The binder covered a patch of strands and loops on the Cupin 2 conserved barrel domain-containing protein, a surface that mixed hydrophobic side chains with charges of both signs. All structures and binding effects here were predicted, and none of these binders was made or assayed.

Target sequence: MAMRHASPEEVFDLAPLGPKLKDARTTAVVKSEAFEVVRLIVHAGTDIKAHQVDGPITLHCLEGRALLGLPETSLELSAGQWVYLEGGVPHSLRGIEDTSLLLTILFFSGKFRTSQ

Starting minibinder, 72 residues: NPPLVSGFRSYDRIMIAIQQSENGEYSLEELEEMLEELLEDYERFKDRSSPEAVARQERAIEAARERIRALQ

Backbone model:
């Protein structure tokens, strides 16, 4: 896939893919020094196995329905719903139906200096 | 003093893509580009990252290499 990233100040269309969702795949929207944004596709019955990142993440379900697996619980995300996770929290995803989510990854999970 | 960078910037998206590549969604060229990104990120930040983050990045690099070998 050769999708380009959004430029600063560029309006990027993230409307639900609708009929195109079934043939869609995960794409990066933007990556900067501070964060990355991904349109994440999880097709019905498929999984993204448990993993973790050092920084906080947010997940915004744009269309469809997915199960977010956490260490002690599972949470369902449907269109319009949003959740964030602290850095280091293991999580998995499973598509209950074909699902598109906006994933934002923040690259700040450790100590930072404010003296600059 | 520059801000501390928390972890590697290539890890999450690329680990997701590697998992999804098992469905044939990514070409060899795309996987090679992902591996290159992981290696550049590794060299840039390995000395400023926690041992746990370094280990995760090294596993991602190996996973990308394994996936590439499977397609050759």
């Amino acid at each position: 896939m050769a999708m380009r990233h959004a430029s600063p100040e560029e309006v990027f269309d993230l409307a639900p893919l609708g009929p195109k969702l079934k043939d869609a795949r995960t794409t990066a929207v933007v990556k900067s020094e501070a964060f990355e944004v991904v349109r994440l596709i999880v097709h019905a019955g498929t999984d993204i196995k448990a993993h973790q990142v050092d920084g906080p993440i947010t997940l915004h379900c744009l269309e469809g329905r997915a199960l977010l697996g956490l260490p002690e619980t599972s949470l369902e995300l449907s269109a319009g719903q949003w959740v964030y996770l602290e850095g280091g929290v293991p999580h998995s995803l499973r598509g209950i139906e074909d699902t598109s989510l906006l994933l934002t990854i923040l690259f700040f999970s450790g100590k930072f200096r404010t003296s600059q | 003093n520059p801000p501390l960078v928390s972890g590697f910037r290539s890890y999450d998206r690329i680990m997701i893509a590697i998992q999804q590549s098992e469905n044939g969604e990514y070409s060899l060229e795309e996987l090679e580009e992902m591996l290159e990104e992981l290696l550049e990120d590794y060299e840039r930040f390995k000395d400023r990252s926690s041992p746990e983050a370094v280990a995760r990045q090294e596993r991602a690099i190996e996973a990308a290499r394994e996936r590439i070998r499977a397609l050759q």

The binder's first helix lay across target Val38, Leu40, Ile48 and Ile105, its N-terminal loop met target Phe107 and Phe108, and its second helix supplied salt bridges. Each design was compared with the parent sequence, the best one up to that point. Residues below belong to the binder unless marked as the target's.

## Design 1: positions 5, 9 and 45

Val5 to Ile, Arg9 to Pro and Phe45 to Tyr were together predicted to improve binding, and were carried forward. In the N-terminal loop, Pro9 gave up arginine's salt bridge to target Glu33 and rested against target Lys31 and Phe107. Tyr45 and Arg48 engaged that glutamate instead, while Asp41 paired with target Lys31. Proline may have stiffened the loop, though this design did not separate the three substitutions.

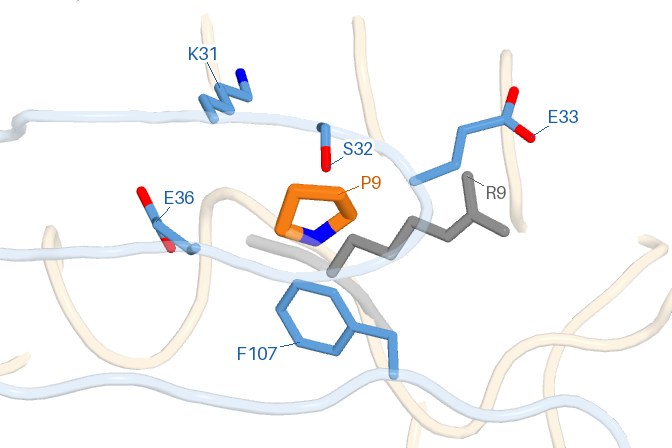
Arg9 to Pro, with the old side chain gray, the new one orange, and target residues including Lys31, Glu33 and Phe107 blue. Only one of the repeated predictions is pictured each time, with dashes for its possible hydrogen bonds; the description keeps to bonds found in a majority of the models.

## Design 2: positions 10 and 17

Ser10 to Gly with Ala17 to Glu was far superior by the score and became the parent sequence. Serine had only grazed target Lys31 and Glu36, whereas the glycine backbone hydrogen-bonded to the latter, perhaps because glycine allows otherwise strained loop conformations. Glu17, in the first helix, merely brushed target Thr26, but may also have contributed.

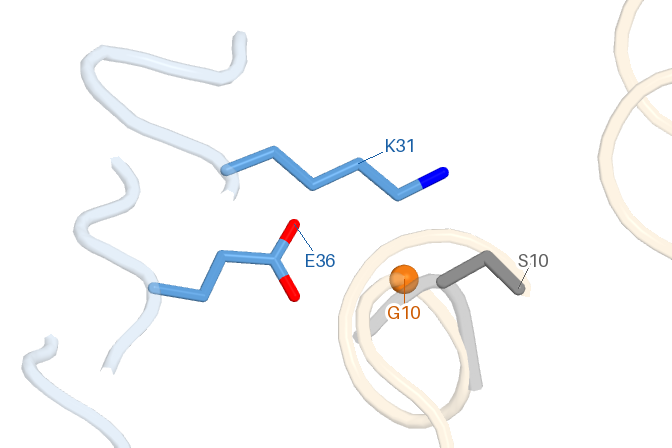
Ser10 to Gly beside target Lys31 and Glu36.

## Design 3: positions 6, 10 and 17

Ser6 to Val, Gly10 to Lys and Glu17 to His were predicted to impair binding severely and were discarded. The binder could not be placed reliably, so its new contacts were unknown. Losing the Ser6 hydroxyl, which had bonded to the backbone of target Phe108, or glycine's flexibility could have been responsible.

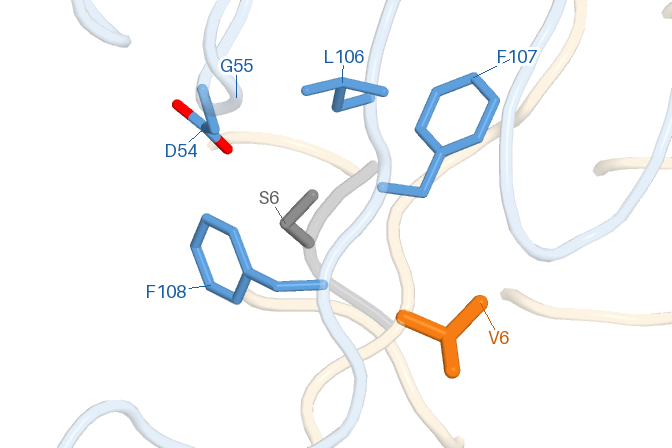
Ser6 to Val, overlaid on the parent's pose, near target Phe107 and Phe108.

## Design 4: positions 22, 25 and 29

Glu22 to Asp, Glu25 to Gln and Glu29 to Asp left predicted binding about the same and were not kept. Asp22 lost a faint contact with target Lys49, and position 29 stayed clear of the interface. Gln25, between the first two helices, retained a backbone hydrogen bond to target Arg25 and also leaned against it.

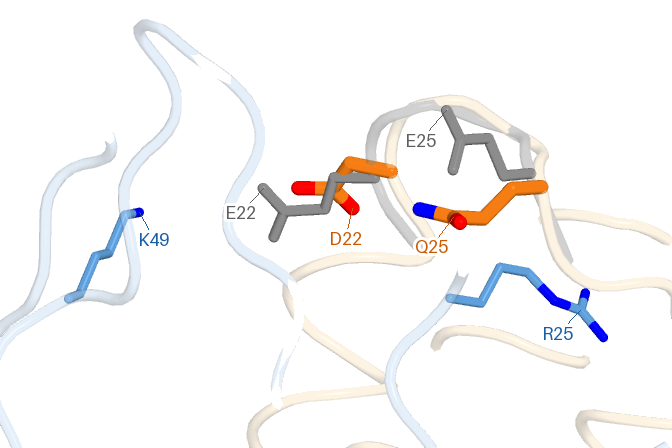
Glu25 to Gln and Glu22 to Asp with target Arg25 and Lys49.

## Design 5: positions 19 and 25

Pairing Gln19 to Leu with Glu25 to Gly was far inferior by the score, so the parent sequence stood. Leu19 still touched target Lys49 but lacked the amide that had bonded to its backbone. Gly25 kept the bond to target Arg25, although it may have loosened the loop.

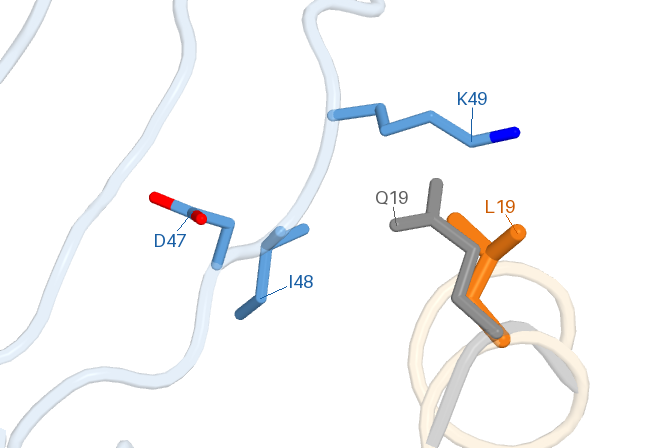
Gln19 to Leu near target Asp47, Ile48 and Lys49.

## Design 6: positions 13 and 20

Arg13 to Val and Gln20 to Lys, both in the first helix, were predicted to impair binding and were dropped. Valine still met target Val38 but lost the salt bridge to target Glu36, and neighboring Asp12 lost its hydrogen bond to target His51. Lys20 preserved glutamine's hydrogen bonds, making position 13 the likelier cause.

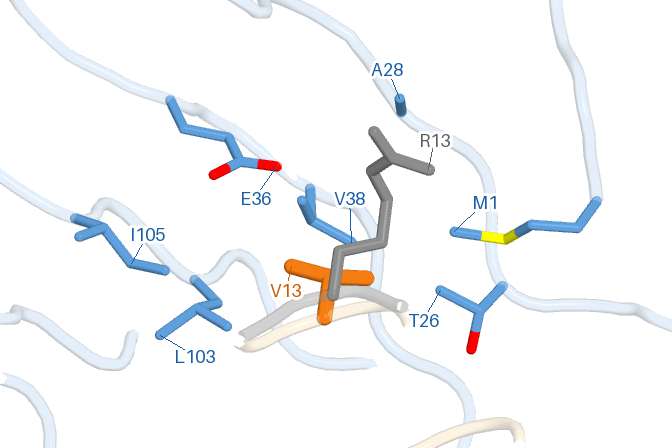
Arg13 to Val among target Met1, Ala28, Glu36 and Val38.

## Design 7: position 17

Glu17 to Met alone was predicted to improve binding and entered the parent sequence. Methionine settled against target Thr26, which glutamate had hardly reached, and Tyr26 gained a hydrogen bond to that residue's backbone. Ile16 also met target His51. A flexible, uncharged side chain probably seated the helix better.

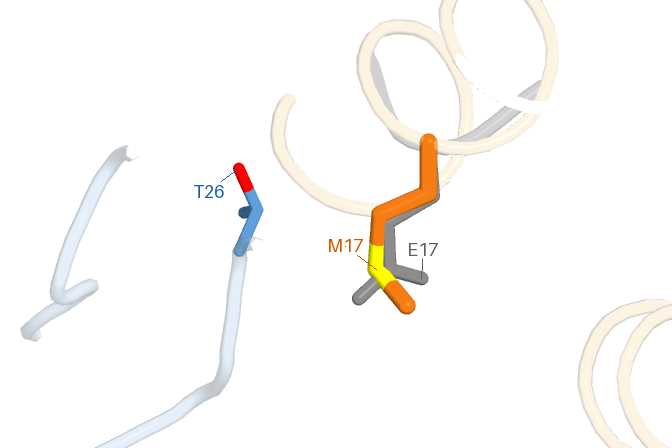
Glu17 to Met beside target Thr26.

## Design 8: position 25

With Glu25 to Leu, the score was essentially unchanged, and glutamate stayed. The hydrogen bond to target Arg25 came from the backbone, which probably explained why the charge was dispensable.

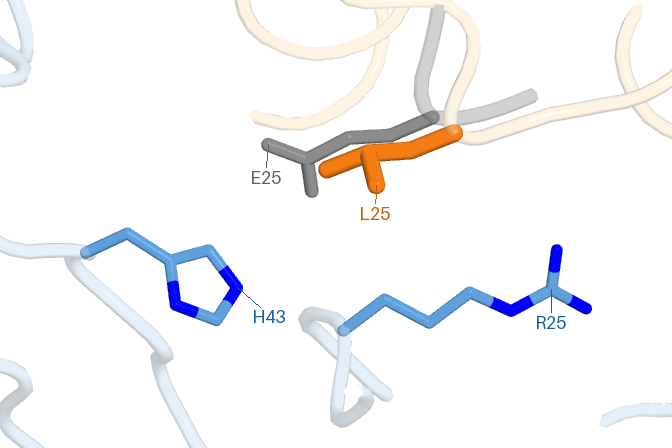
Glu25 to Leu near target Arg25 and His43.

## Design 9: positions 9 and 41

Pro9 to Leu plus Asp41 to Ala was predicted to impair binding greatly and was set aside. Leucine still contacted target Lys31 and Phe107, but the backbone pairing of Ser6 with target Phe108 disappeared, suggesting a shifted loop. Alanine removed a second-helix salt bridge to target Lys31, and Arg48 lost its own to target Glu33.

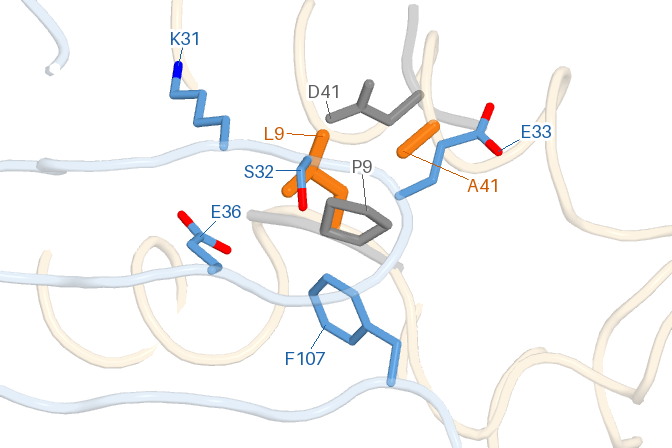
Pro9 to Leu and Asp41 to Ala around target Lys31, Glu33 and Phe107.

## Design 10: positions 1, 4 and 13

The combination of Asn1 to Met, Leu4 to Glu and Arg13 to Met was inferior by the score and went no further. Position 1 made no lasting contact, and position 4 moved from target Lys111 to target Phe112. Met13 kept the hydrophobic contacts and bonded to target Glu36 through its backbone, but the missing salt bridge plausibly mattered.

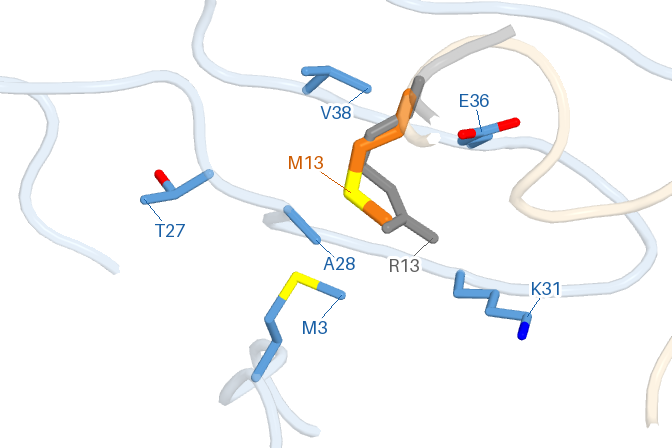
Arg13 to Met among target Met3, Ala28, Glu36 and Val38.

## Design 11: positions 20 and 25

Gln20 to Phe and Glu25 to Ser were predicted to impair binding and were not adopted. The ring lay against target Ile48 but could not replace glutamine's hydrogen bonds to target Thr26 and the backbone of target Ile41. Since Ser25 kept its backbone bond, position 20 seemed more to blame.

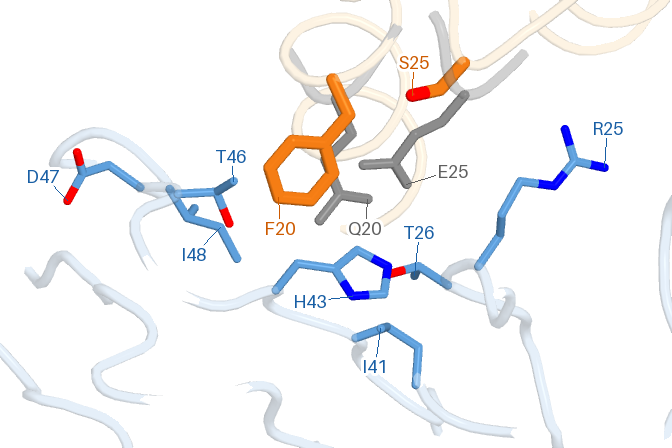
Gln20 to Phe and Glu25 to Ser with target Arg25, Thr26, Ile41 and Ile48.

## Design 12: position 19

On its own, Gln19 to Leu was inferior by the score, and glutamine remained. The hydrogen bond to the backbone of target Lys49 vanished again, and a new salt bridge from Glu22 to that lysine apparently did not compensate. The steeper fall in design 5 hinted at an added cost from Gly25, although the parent sequences differed.

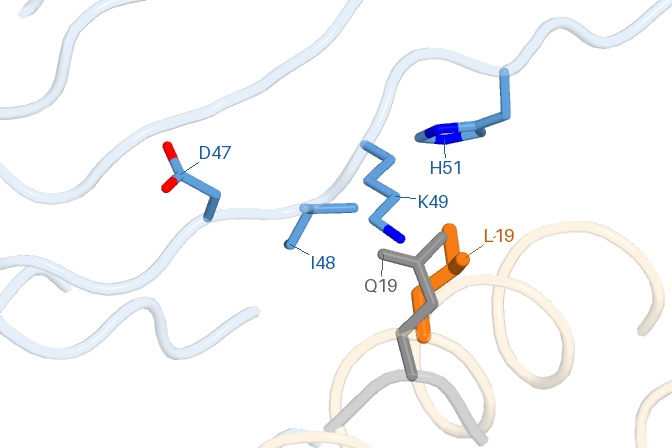
Gln19 to Leu near target Ile48, Lys49 and His51.

## Design 13: position 9

Reverting Pro9 to Arg was predicted to impair binding sharply, so proline was retained. Arg9 and Arg44 formed salt bridges with target Glu33, while Tyr45 and Arg48 lost hold of it. Together with design 9, this suggested that proline's constrained shape mattered more here than charge or hydrophobic bulk.

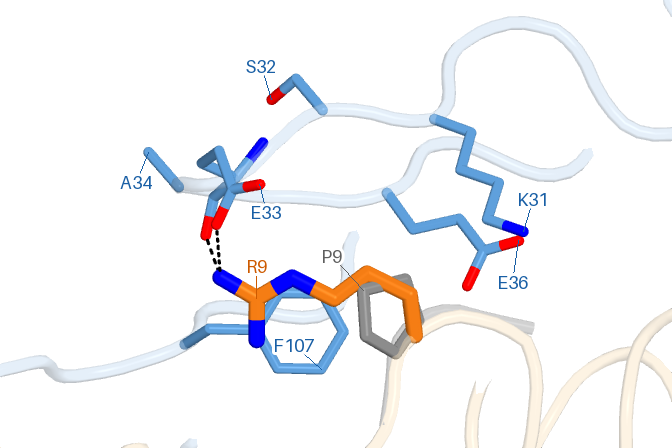
Pro9 to Arg beside target Lys31, Glu33 and Phe107.

## Design 14: position 4

Leu4 to Pro was roughly neutral by the score and was not taken up. Proline kept the contact with target Lys111 and added target Phe112, suggesting that extra packing at this edge offered little.

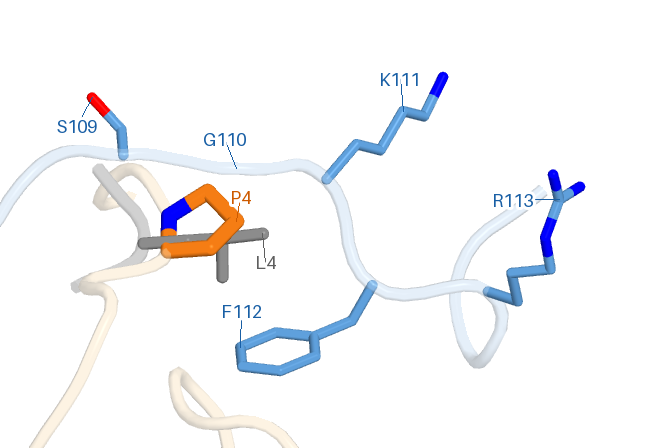
Leu4 to Pro near target Lys111 and Phe112.

## Design 15: positions 4, 13 and 25

Leu4 to Val, Arg13 to Trp and Glu25 to Met gave a design far inferior by the score, which was discarded. Val4 only skimmed the target, while Met25 added packing against target Arg25. Tryptophan covered much of arginine's site but lost target Met3 and, like valine and methionine, could not form the salt bridge to target Glu36, a likely shared cost.

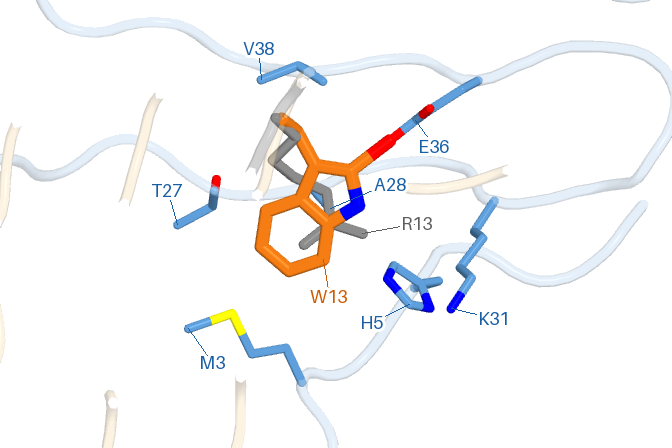
Arg13 to Trp among target Met3, Ala28, Glu36 and Val38.

## Design 16: positions 26 and 48

Tyr26 to Ser with Arg48 to Glu was predicted to impair binding heavily, leaving the parent sequence in place. Serine lost most of tyrosine's contact with target Arg25 and its bond to the backbone of target Thr26. Glu48 no longer paired with target Glu33 and may have been repelled. Either loop substitution could have dominated.

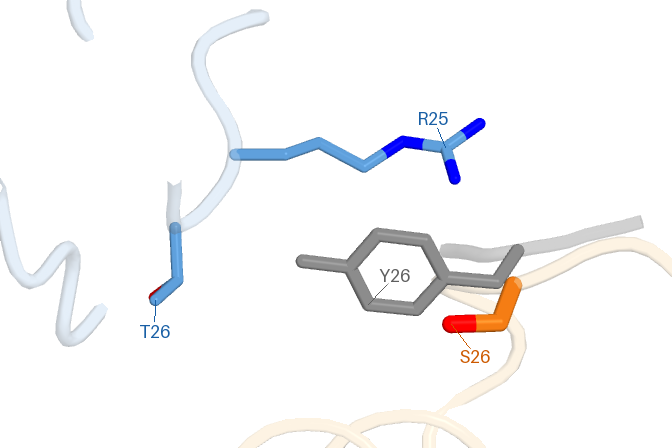
Tyr26 to Ser beside target Arg25 and Thr26.

## What the predictions favored

Design 7 was the best overall, far superior to the start by the score and with a confidently modelled interface. It had accumulated Ile5, Pro9, Gly10, Met17 and Tyr45.

Final sequence: NPPLISGFPGYDRIMIMIQQSENGEYSLEELEEMLEELLEDYERYKDRSSPEAVARQERAIEAARERIRALQ

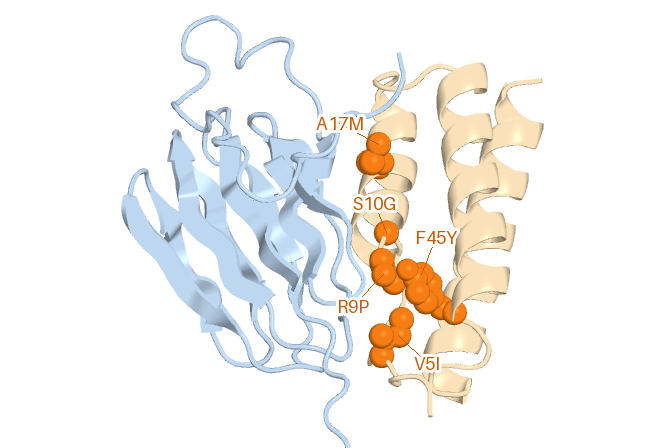
The final complex, with the target pale blue, the binder pale orange and side chains that differ from the start as orange spheres.

The predictions favored an N-terminal loop with a hydrogen-bonding Ser6, rigid Pro9 and small Gly10. Along the first helix they favored hydrophobic Ile16 and Met17, hydrogen bonds from Asp12, Gln19 and Gln20, and positive Arg13 opposite target Glu36. Aromatic Tyr26 and Tyr45 extended the interface, as did complementary charges: Glu30 for target Arg25, Glu37 and Asp41 for target Lys31, and Arg48 for target Glu33. Of these preferences, only Pro9, Met17 and Gln19 were isolated by single substitutions.

Positions 4 and 25 tolerated some variation. The predictions argued against replacing Pro9, removing the salt bridges at positions 13, 41 and 48, or trading the interface glutamines for hydrophobic side chains.